The target was a TOBE domain-containing protein from Hyphomicrobiales: PQYPNPAAFLCPCHRVPATSRHGRIETALGAFSARLDLPEGARAFACIRPQALILSRRGEGVAGLVVGCSFLGEIEQLSIRVEGVPDLLRLRTTGRVDVRSGEGISLSVDPEGVLVFAAE

The starting binder was a nanobody: EVQLQASGGGFVQPGGSLRLSCAASGATSGTGFMGWFRQAPGKEREFVSAIFSGPLGEHYYADSVKGRFTISRDNSKNTVYLQMNSLRAEDTATYYCAWYLFGSSGEFYTYWGQGTQVTVSS

In silico complex, binder last:
């Protein structure tokens, strides 16, 4: 049977569309290992904890468009668009980041913060 | 070397329309996006709109222009457009385009065009 999306139930996360390809789960944010045995081409989703989103400064990652910046005291939160990801991504940093709305960043994902679920 | 040329600015009455163009020369294939920004005298540059270079053509607008401005692109001309309708005095600014590109080896480049002036006045 299908597994529901318990990530909203257990902790906040970003839900990212994914497709099963040769034992990995491919998303617009990268390919991840999954413990599910899904057929080739099966639809899935990746639940990515906000803290697993990492700001890369060397161009190693996927392009992200910053669409908002919020200062939350000791933490800065960036709102980021990535092509192929419908939901707006939230990334938190410790301290200030010199990035403004409309600017580009490189975004990567810590795979230890990713859970994969079958869709449908 | 990538160069960006923004054009299409001018004087227009409130409620009028203008179409800006940002033509890229020297550009090759890559992932990323092109954005429009604006800056009025004495104010910080602010984001207006962006369009991704991928096949989906996903785009985004600042809240202040949503519903009034439309971004589009013509890949055959390496050009991005900003259709600005229902213009207001608050839209008066120098408009800049920028291109954020990832090269094939993972390099990340930012290119800025010269500005084009938009003046909305009675």
């Amino acid at each position: 049977p299908q597994y529901p999306n318990p990530a909203a139930f257990l902790c906040p996360c970003h839900r990212v569309p994914a497709t099963s390809r040769h034992g990995r789960i491919e998303t617009a944010l990268g390919a991840f290992s999954a413990r599910l045995d899904l057929p080739e081409g099966a639809r899935a989703f990746a639940c990515i904890r906000p803290q697993a989103l990492i700001l890369s400064r060397r161009g190693e990652g996927v392009a992200g468009l910053v669409v908002g910046c919020s200062f939350l005291g000791e933490i800065e939160q960036l709102s980021i668009r990535v092509e192929g990801v419908p939901d707006l991504l939230r990334l938190r940093t410790t301290g200030r980041v010199d990035v403004r709305s409309g600017e580009g960043i490189s975004l990567s994902v810590d795979p230890e913060g990713v859970l994969v679920f079958a869709a449908e | 070397e990538v160069q960006l040329q923004a054009s299409g600015g001018g004087f227009v009455q409130p409620g009028g329309s203008l179409r800006l163009s940002c033509a890229a020369s020297g550009a090759t294939s890559g992932t990323g996006f092109m954005g429009w920004f604006r800056q009025a005298p004495g104010k910080e540059r602010e984001f207006v709109s962006a369009i991704f270079s991928g096949p989906l053509g996903e785009h985004y607008y600042a809240d202040s222009v949503k519903g009034r401005f439309t971004i589009s692109r013509d890949n055959s001309k390496n050009t991005v457009y900003l259709q600005m309708n229902s213009l207001r005095a608050e839209d008066t600014a120098t408009y800049y385009c920028a291109w954020y590109l990832f090269g094939s080896s993972g390099e990340f480049y930012t290119y800025w065009g010269q500005g084009t002036q938009v003046t909305v006045s009675s």

The site comprised the target's strand residues V62 to L65, V67, R81 and G102 to S106, bordered by loop residues R58 to G61, V82 to G84, R100 and S101. At the start, the binder's CDR2 lay against target L65 and R81 to G84, CDR1 touched G64, L65 and G104, and CDR3 reached across G61 to A63 and the strand around G104. The framework also took part, including a salt bridge from binder E44 to target R100.

Residues are numbered sequentially along each chain, without an antibody numbering scheme. All structures were computer models, and all effects on binding were predicted from them rather than measured. Each variant was made from the best design so far, called the parent sequence.

The first variant combined E58N, F102T and G106Q, which sharply lowered predicted binding. Binder E58 had hydrogen-bonded to the backbone of target G84, F102 had covered target G61 to A63 and S106, and G106 had grazed the target's R58 to E60 loop. The variant could not be placed reliably, and no single change could be blamed.

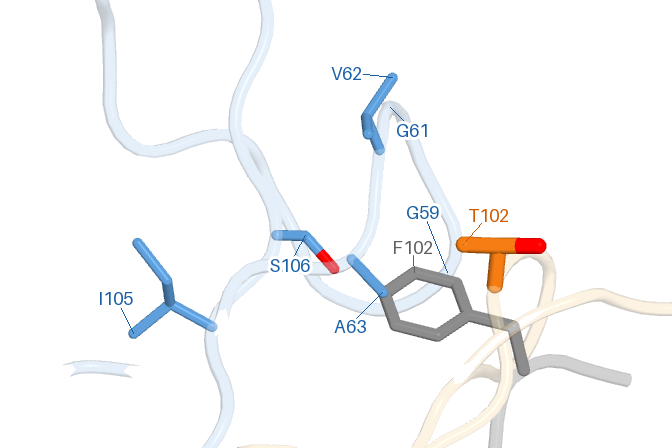
F102T near target G61, V62, A63 and S106, with the old side chain in gray, the new one in orange and target residues in blue. Here and below, any dashes link polar atoms that lie close in one sampled model; the description keeps to bonds found in a majority of the models.

The L56D variant was predicted to lose much of its affinity for the target. In CDR2, L56 had rested against target E83. No dependable pose emerged for the aspartate, but putting a carboxylate beside that glutamate plausibly replaced packing with repulsion.

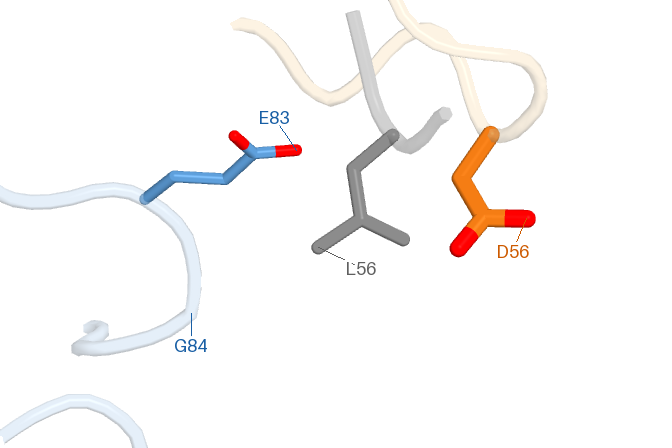
L56D beside target E83 and G84.

G32F, when placed in the parent sequence, seemed strongly unfavorable to modelled binding. This CDR1 glycine had only brushed target A63. There may have been no room for a phenyl ring, although the resulting complex was too uncertain to show it.

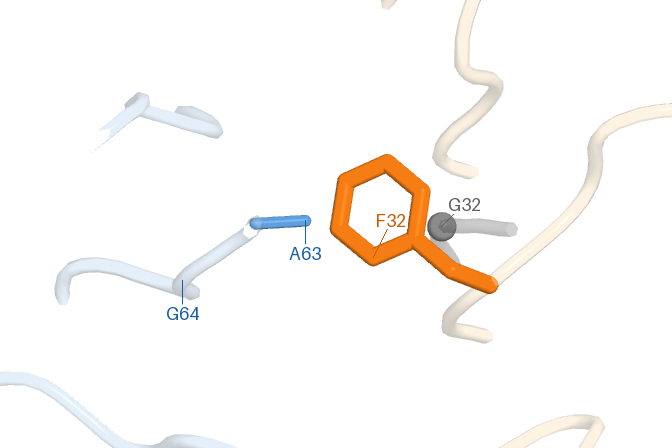
G32F with target A63 and G64.

E58T yielded a binder expected to grip the target more firmly than the parent sequence did. The threonine in CDR2 gave up the hydrogen bond to target G84, kept contact with E83 and added packing against R81. Removing a negative charge beside target E83 probably helped, as may the fit of the short, branched side chain. E58T was carried forward.

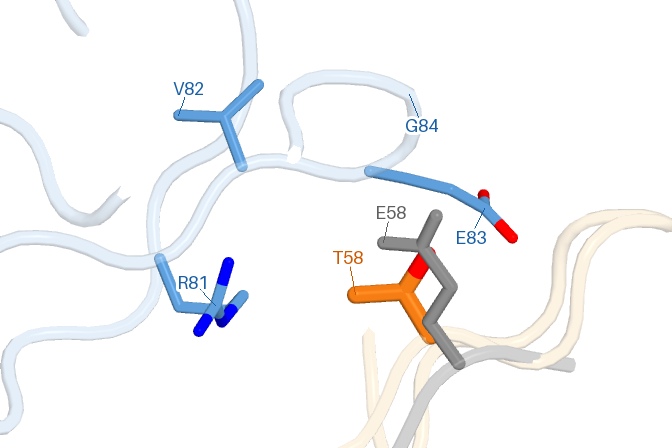
E58T against target R81, V82, E83 and G84.

Together, the CDR3 changes G103L, S104G and E107Y greatly lowered computed binding. Binder E107 had been in marginal contact with target R58, whereas the tyrosine lay against G59. Binder positions 103 and 104 had no lasting target contact before or after, so the contacts did little to explain the loss.

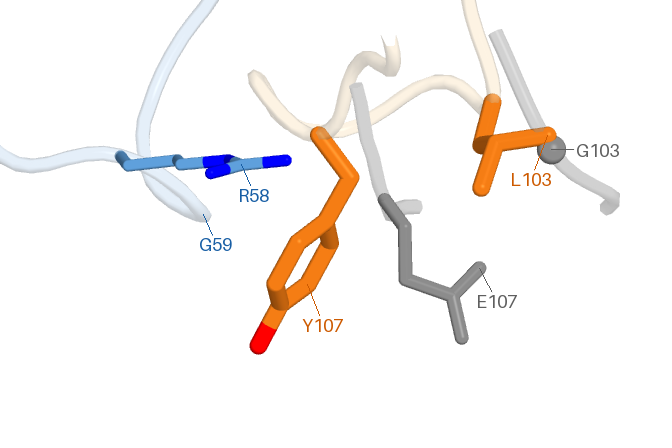
E107Y and G103L near target R58 and G59, with the old binder overlaid on the new pose.

The F52V variant was expected to suffer a large loss of affinity. In CDR2, F52 had spanned target L65, R81, V82 and E83, and the variant had no reliable placement. Valine is also hydrophobic, but was probably too small to reach across the surface that the ring had covered.

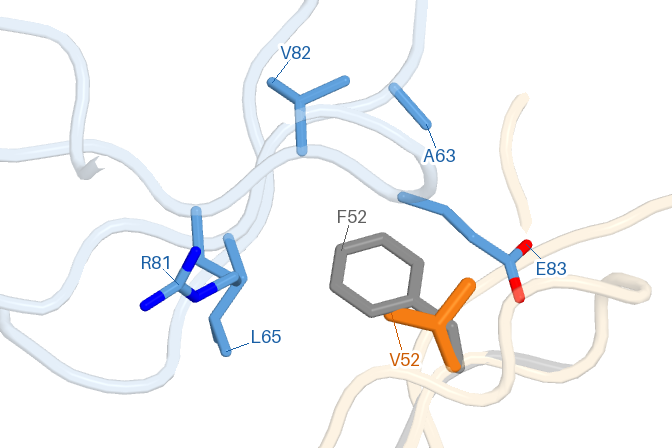
F52V overlaid on the earlier pose, with target L65, R81, V82 and E83.

Adding L56Q, H59E and F108I to the parent sequence appeared highly unfavorable to predicted binding. Binder L56 had met target E83 through both packing and a backbone hydrogen bond, while H59 and F108 had only skimmed target R81 and I105, respectively. The new arrangement was unresolved. Losing the leucine may have contributed, but its effect was not separated from the others.

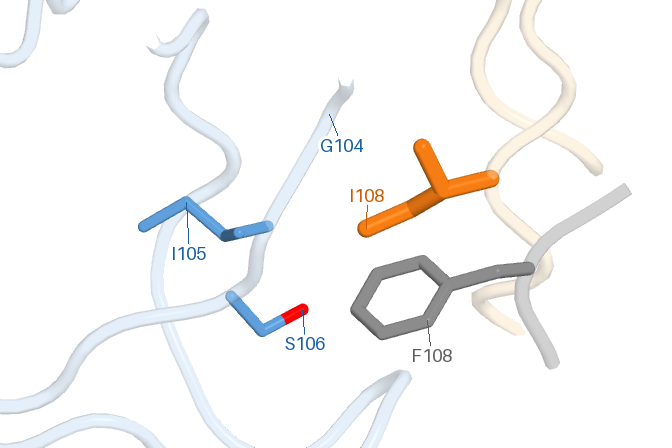
F108I near target G104, I105 and S106.

G30N, T31V and F102R produced a binder predicted to hold the target more firmly. In CDR3, F102 had lain against target A63, G104 and I105, whereas the arginine hydrogen-bonded to the backbone of G59 and G61. A long hydrogen-bond donor plausibly suited this glycine-rich loop, where few side chains shield the backbone. Binder Y100 traded contact with target E103 for packing against A63 and a hydrogen bond to the I105 backbone, and binder T58 gained a backbone hydrogen bond to target E83.

Neither N30 nor V31 in CDR1 touched the target consistently, though this variant alone could not apportion the credit. All three changes joined E58T in the parent sequence.

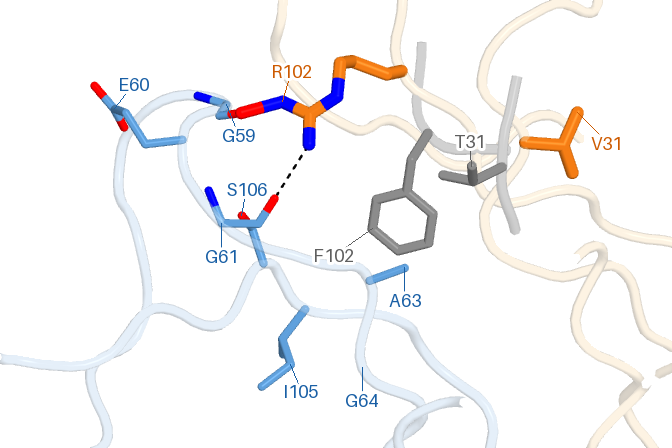
F102R and T31V with target G59, G61, A63 and I105.

L56G then lowered modelled binding steeply. The glycine lost the leucine's packing and backbone hydrogen bond to target E83, and neighboring binder G57 lost its own backbone bond to that residue. Since no charge was introduced, this suggested that the leucine itself helped hold CDR2 in position.

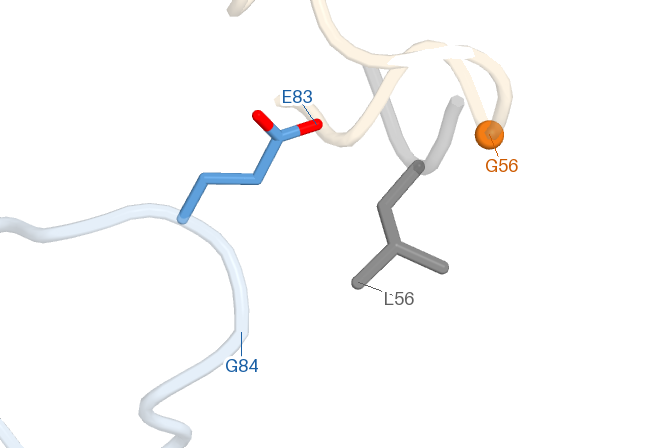
L56G beside target E83 and G84.

The variant carrying G57S, S105D and F108I was predicted to lose affinity. Binder position 57 no longer hydrogen-bonded to target E83, and position 105 lost a faint contact with R58. The isoleucine met target A63, G104 and I105, where the phenylalanine had met V62 and A63. The whole binder shifted, with its framework F47 leaving target S101 and G102 for V67, so the loss could not be traced to one change.

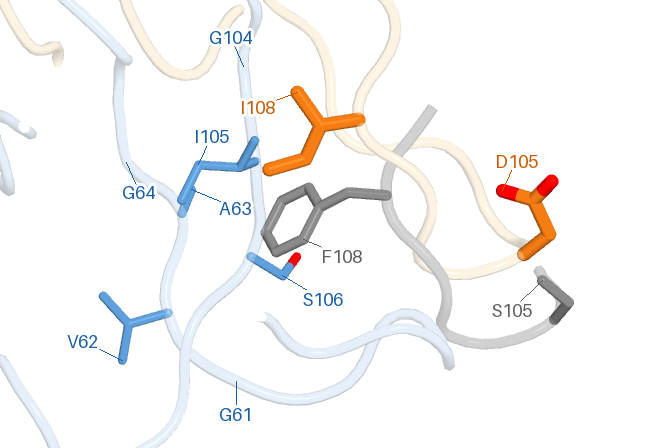
F108I and S105D with target V62, A63, G104 and I105.

In the parent sequence, A50D, G57D and F108L seemed very unfavorable to computed binding. Binder position 50 exchanged packing against target L65 for a salt bridge with R81, and position 57 lost its bond to E83. Binder L108 moved onto target G64, L65 and G104 and made a backbone hydrogen bond to R58. The pose slid again, and the new polar contacts apparently could not make up for the disturbed fit.

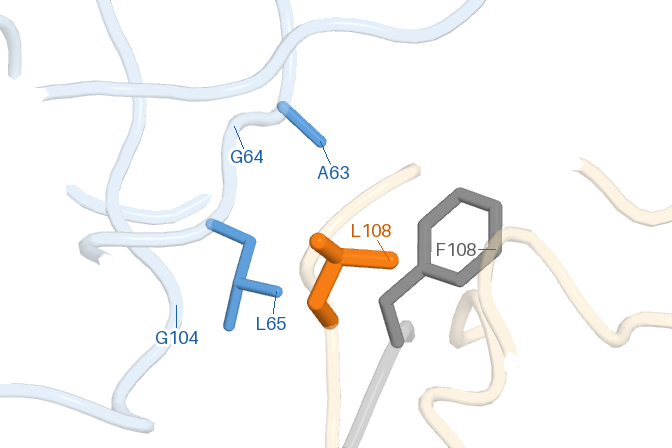
F108L near target A63, G64, L65 and G104, with the old binder overlaid on the new pose.

T58E, R102H and S104R gave a binder expected to grip far less firmly than the parent sequence. Binder E58 regained its hydrogen bond to target G84 but brought a like charge close to E83. The histidine lost the arginine's bonds to target G59 and G61, and binder R104 merely grazed G59. Both repulsion and lost hydrogen bonding may have contributed.

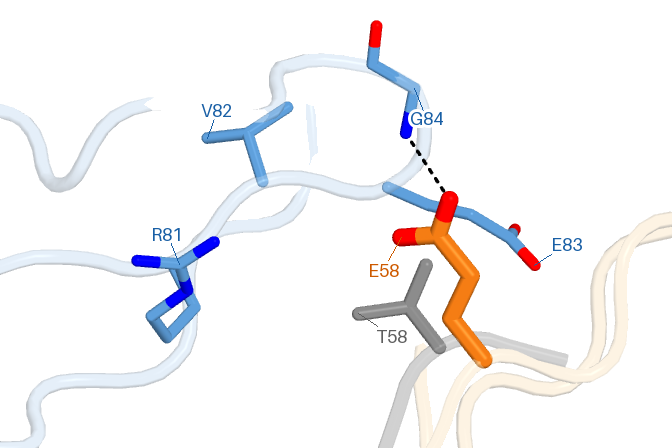
T58E against target R81, V82, E83 and G84.

G54Y markedly lowered predicted binding. This CDR2 glycine had lightly touched target E83, and the tyrosine found no stable partner. Elsewhere, binder A50 left target L65 and binder F47 moved from target S101 and G102 to V67, while framework F37 and R45 picked up target L65 and S101. The bulky ring may have altered how the binder sat.

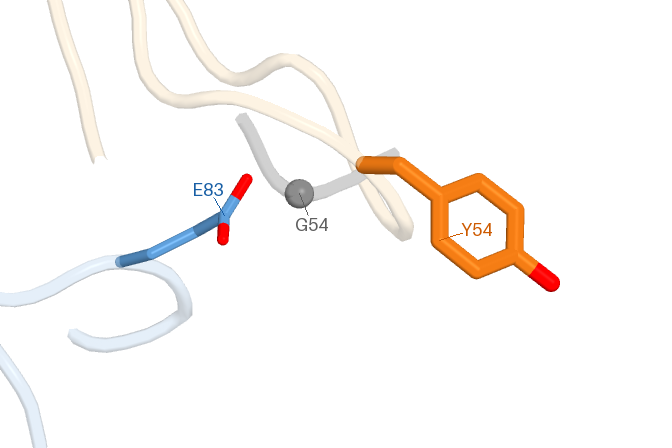
G54Y with target E83.

The variant with F33K, P55M and G106A was computed to lose a great deal of affinity. Binder F33 had covered target L65 and G104, P55 had brushed E83, and G106 had shared a backbone-to-backbone hydrogen bond with G59. Lysine would be a poor match for the nonpolar patch, and alanine might strain a glycine conformation, but no trustworthy pose was available to check either idea.

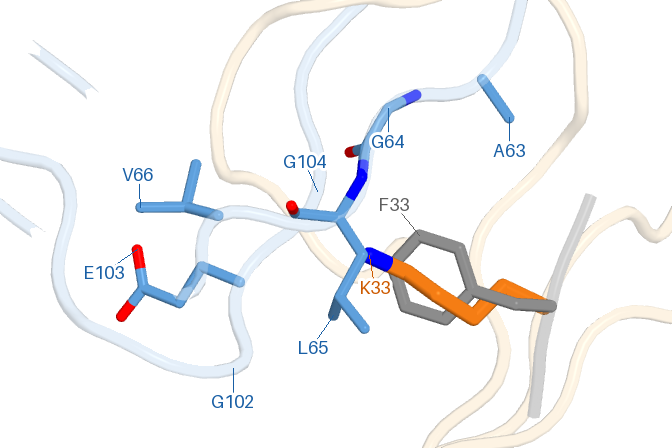
F33K overlaid on the earlier pose, with target G64, L65 and G104.

R102F, placed alone in the parent sequence, appeared strongly unfavorable to modelled binding. The restored phenylalanine rested on target A63 and could not replace the hydrogen bonds to G59 and G61. The contacts that binder Y100 and T58 had gained alongside the arginine also disappeared. Because N30 and V31 remained, this reversal isolated the value of R102 and suggested that it supported the interface beyond its own contacts.

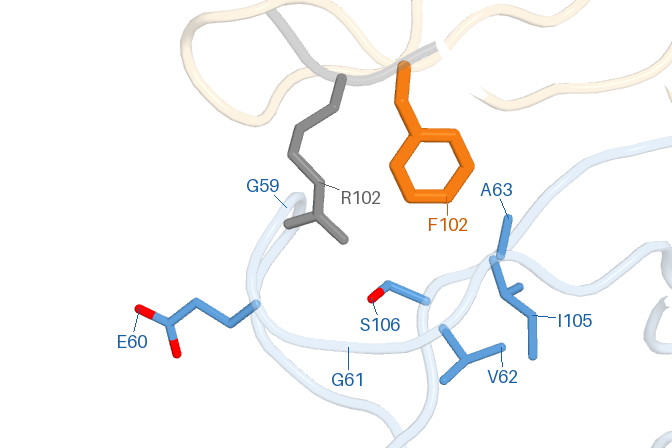
R102F near target G59, G61 and A63.

F33N, F52T and L56S yielded a binder predicted to hold the target much less firmly. The original side chains had together covered target L65, G104 and R81 to E83. Small polar replacements probably stripped away too much packing, although the variant could not be positioned with confidence.

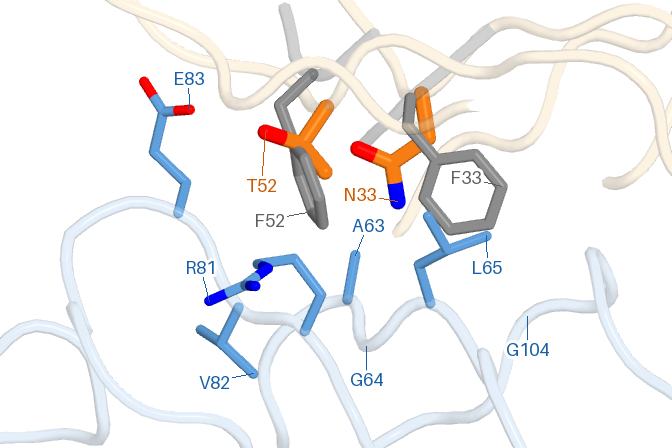
F52T and F33N overlaid on the earlier pose, with target L65, R81, E83 and G104.

The best design overall carried G30N, T31V, E58T and F102R. Its interface was confidently modelled, and its predicted binding was far better than that of the starting nanobody.

Its sequence was: EVQLQASGGGFVQPGGSLRLSCAASGATSNVGFMGWFRQAPGKEREFVSAIFSGPLGTHYYADSVKGRFTISRDNSKNTVYLQMNSLRAEDTATYYCAWYLRGSSGEFYTYWGQGTQVTVSS

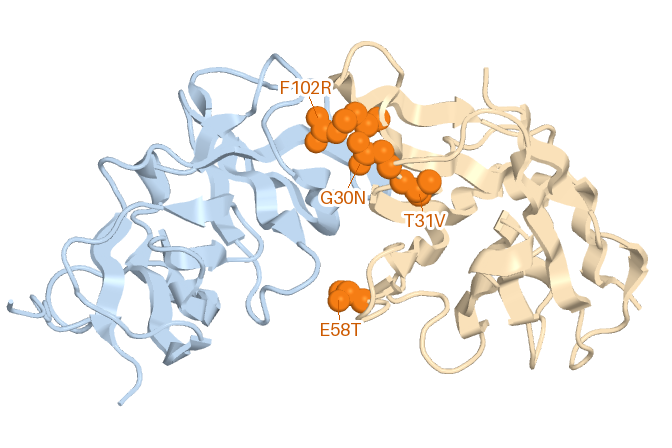
The final complex, with the target in pale blue, the binder in pale orange and side chains that differ from the start as orange spheres.

The predictions favored a binder that covered target L65 with nonpolar side chains and hydrogen-bonded to the surrounding loops. Binder F33, F47, A50 and F52 supplied that cover, and valine was no substitute for the ring at 52. Around target E83, the preferred set was leucine at binder position 56, glycine at 57 and a neutral threonine at 58. At binder position 102, arginine was favored over phenylalanine and reached the backbone of target G59 and G61.

Binder Y100 bonded to the backbone of target I105 and S106, and binder E44 paired with target R100, but neither was varied. Binder F108 against target V62 and A63, and binder G106 against target G59, also belonged to the interface. Like F33, A50 and G57, they were changed only in combinations, so their individual requirements remained uncertain.

The predictions disfavored acidic side chains near target E83, smaller or polar replacements for the binder's hydrophobic contacts, and aromatic bulk at binder G32 or G54. A new contact, even a salt bridge, brought no predicted gain when it came with a shift in the established pose.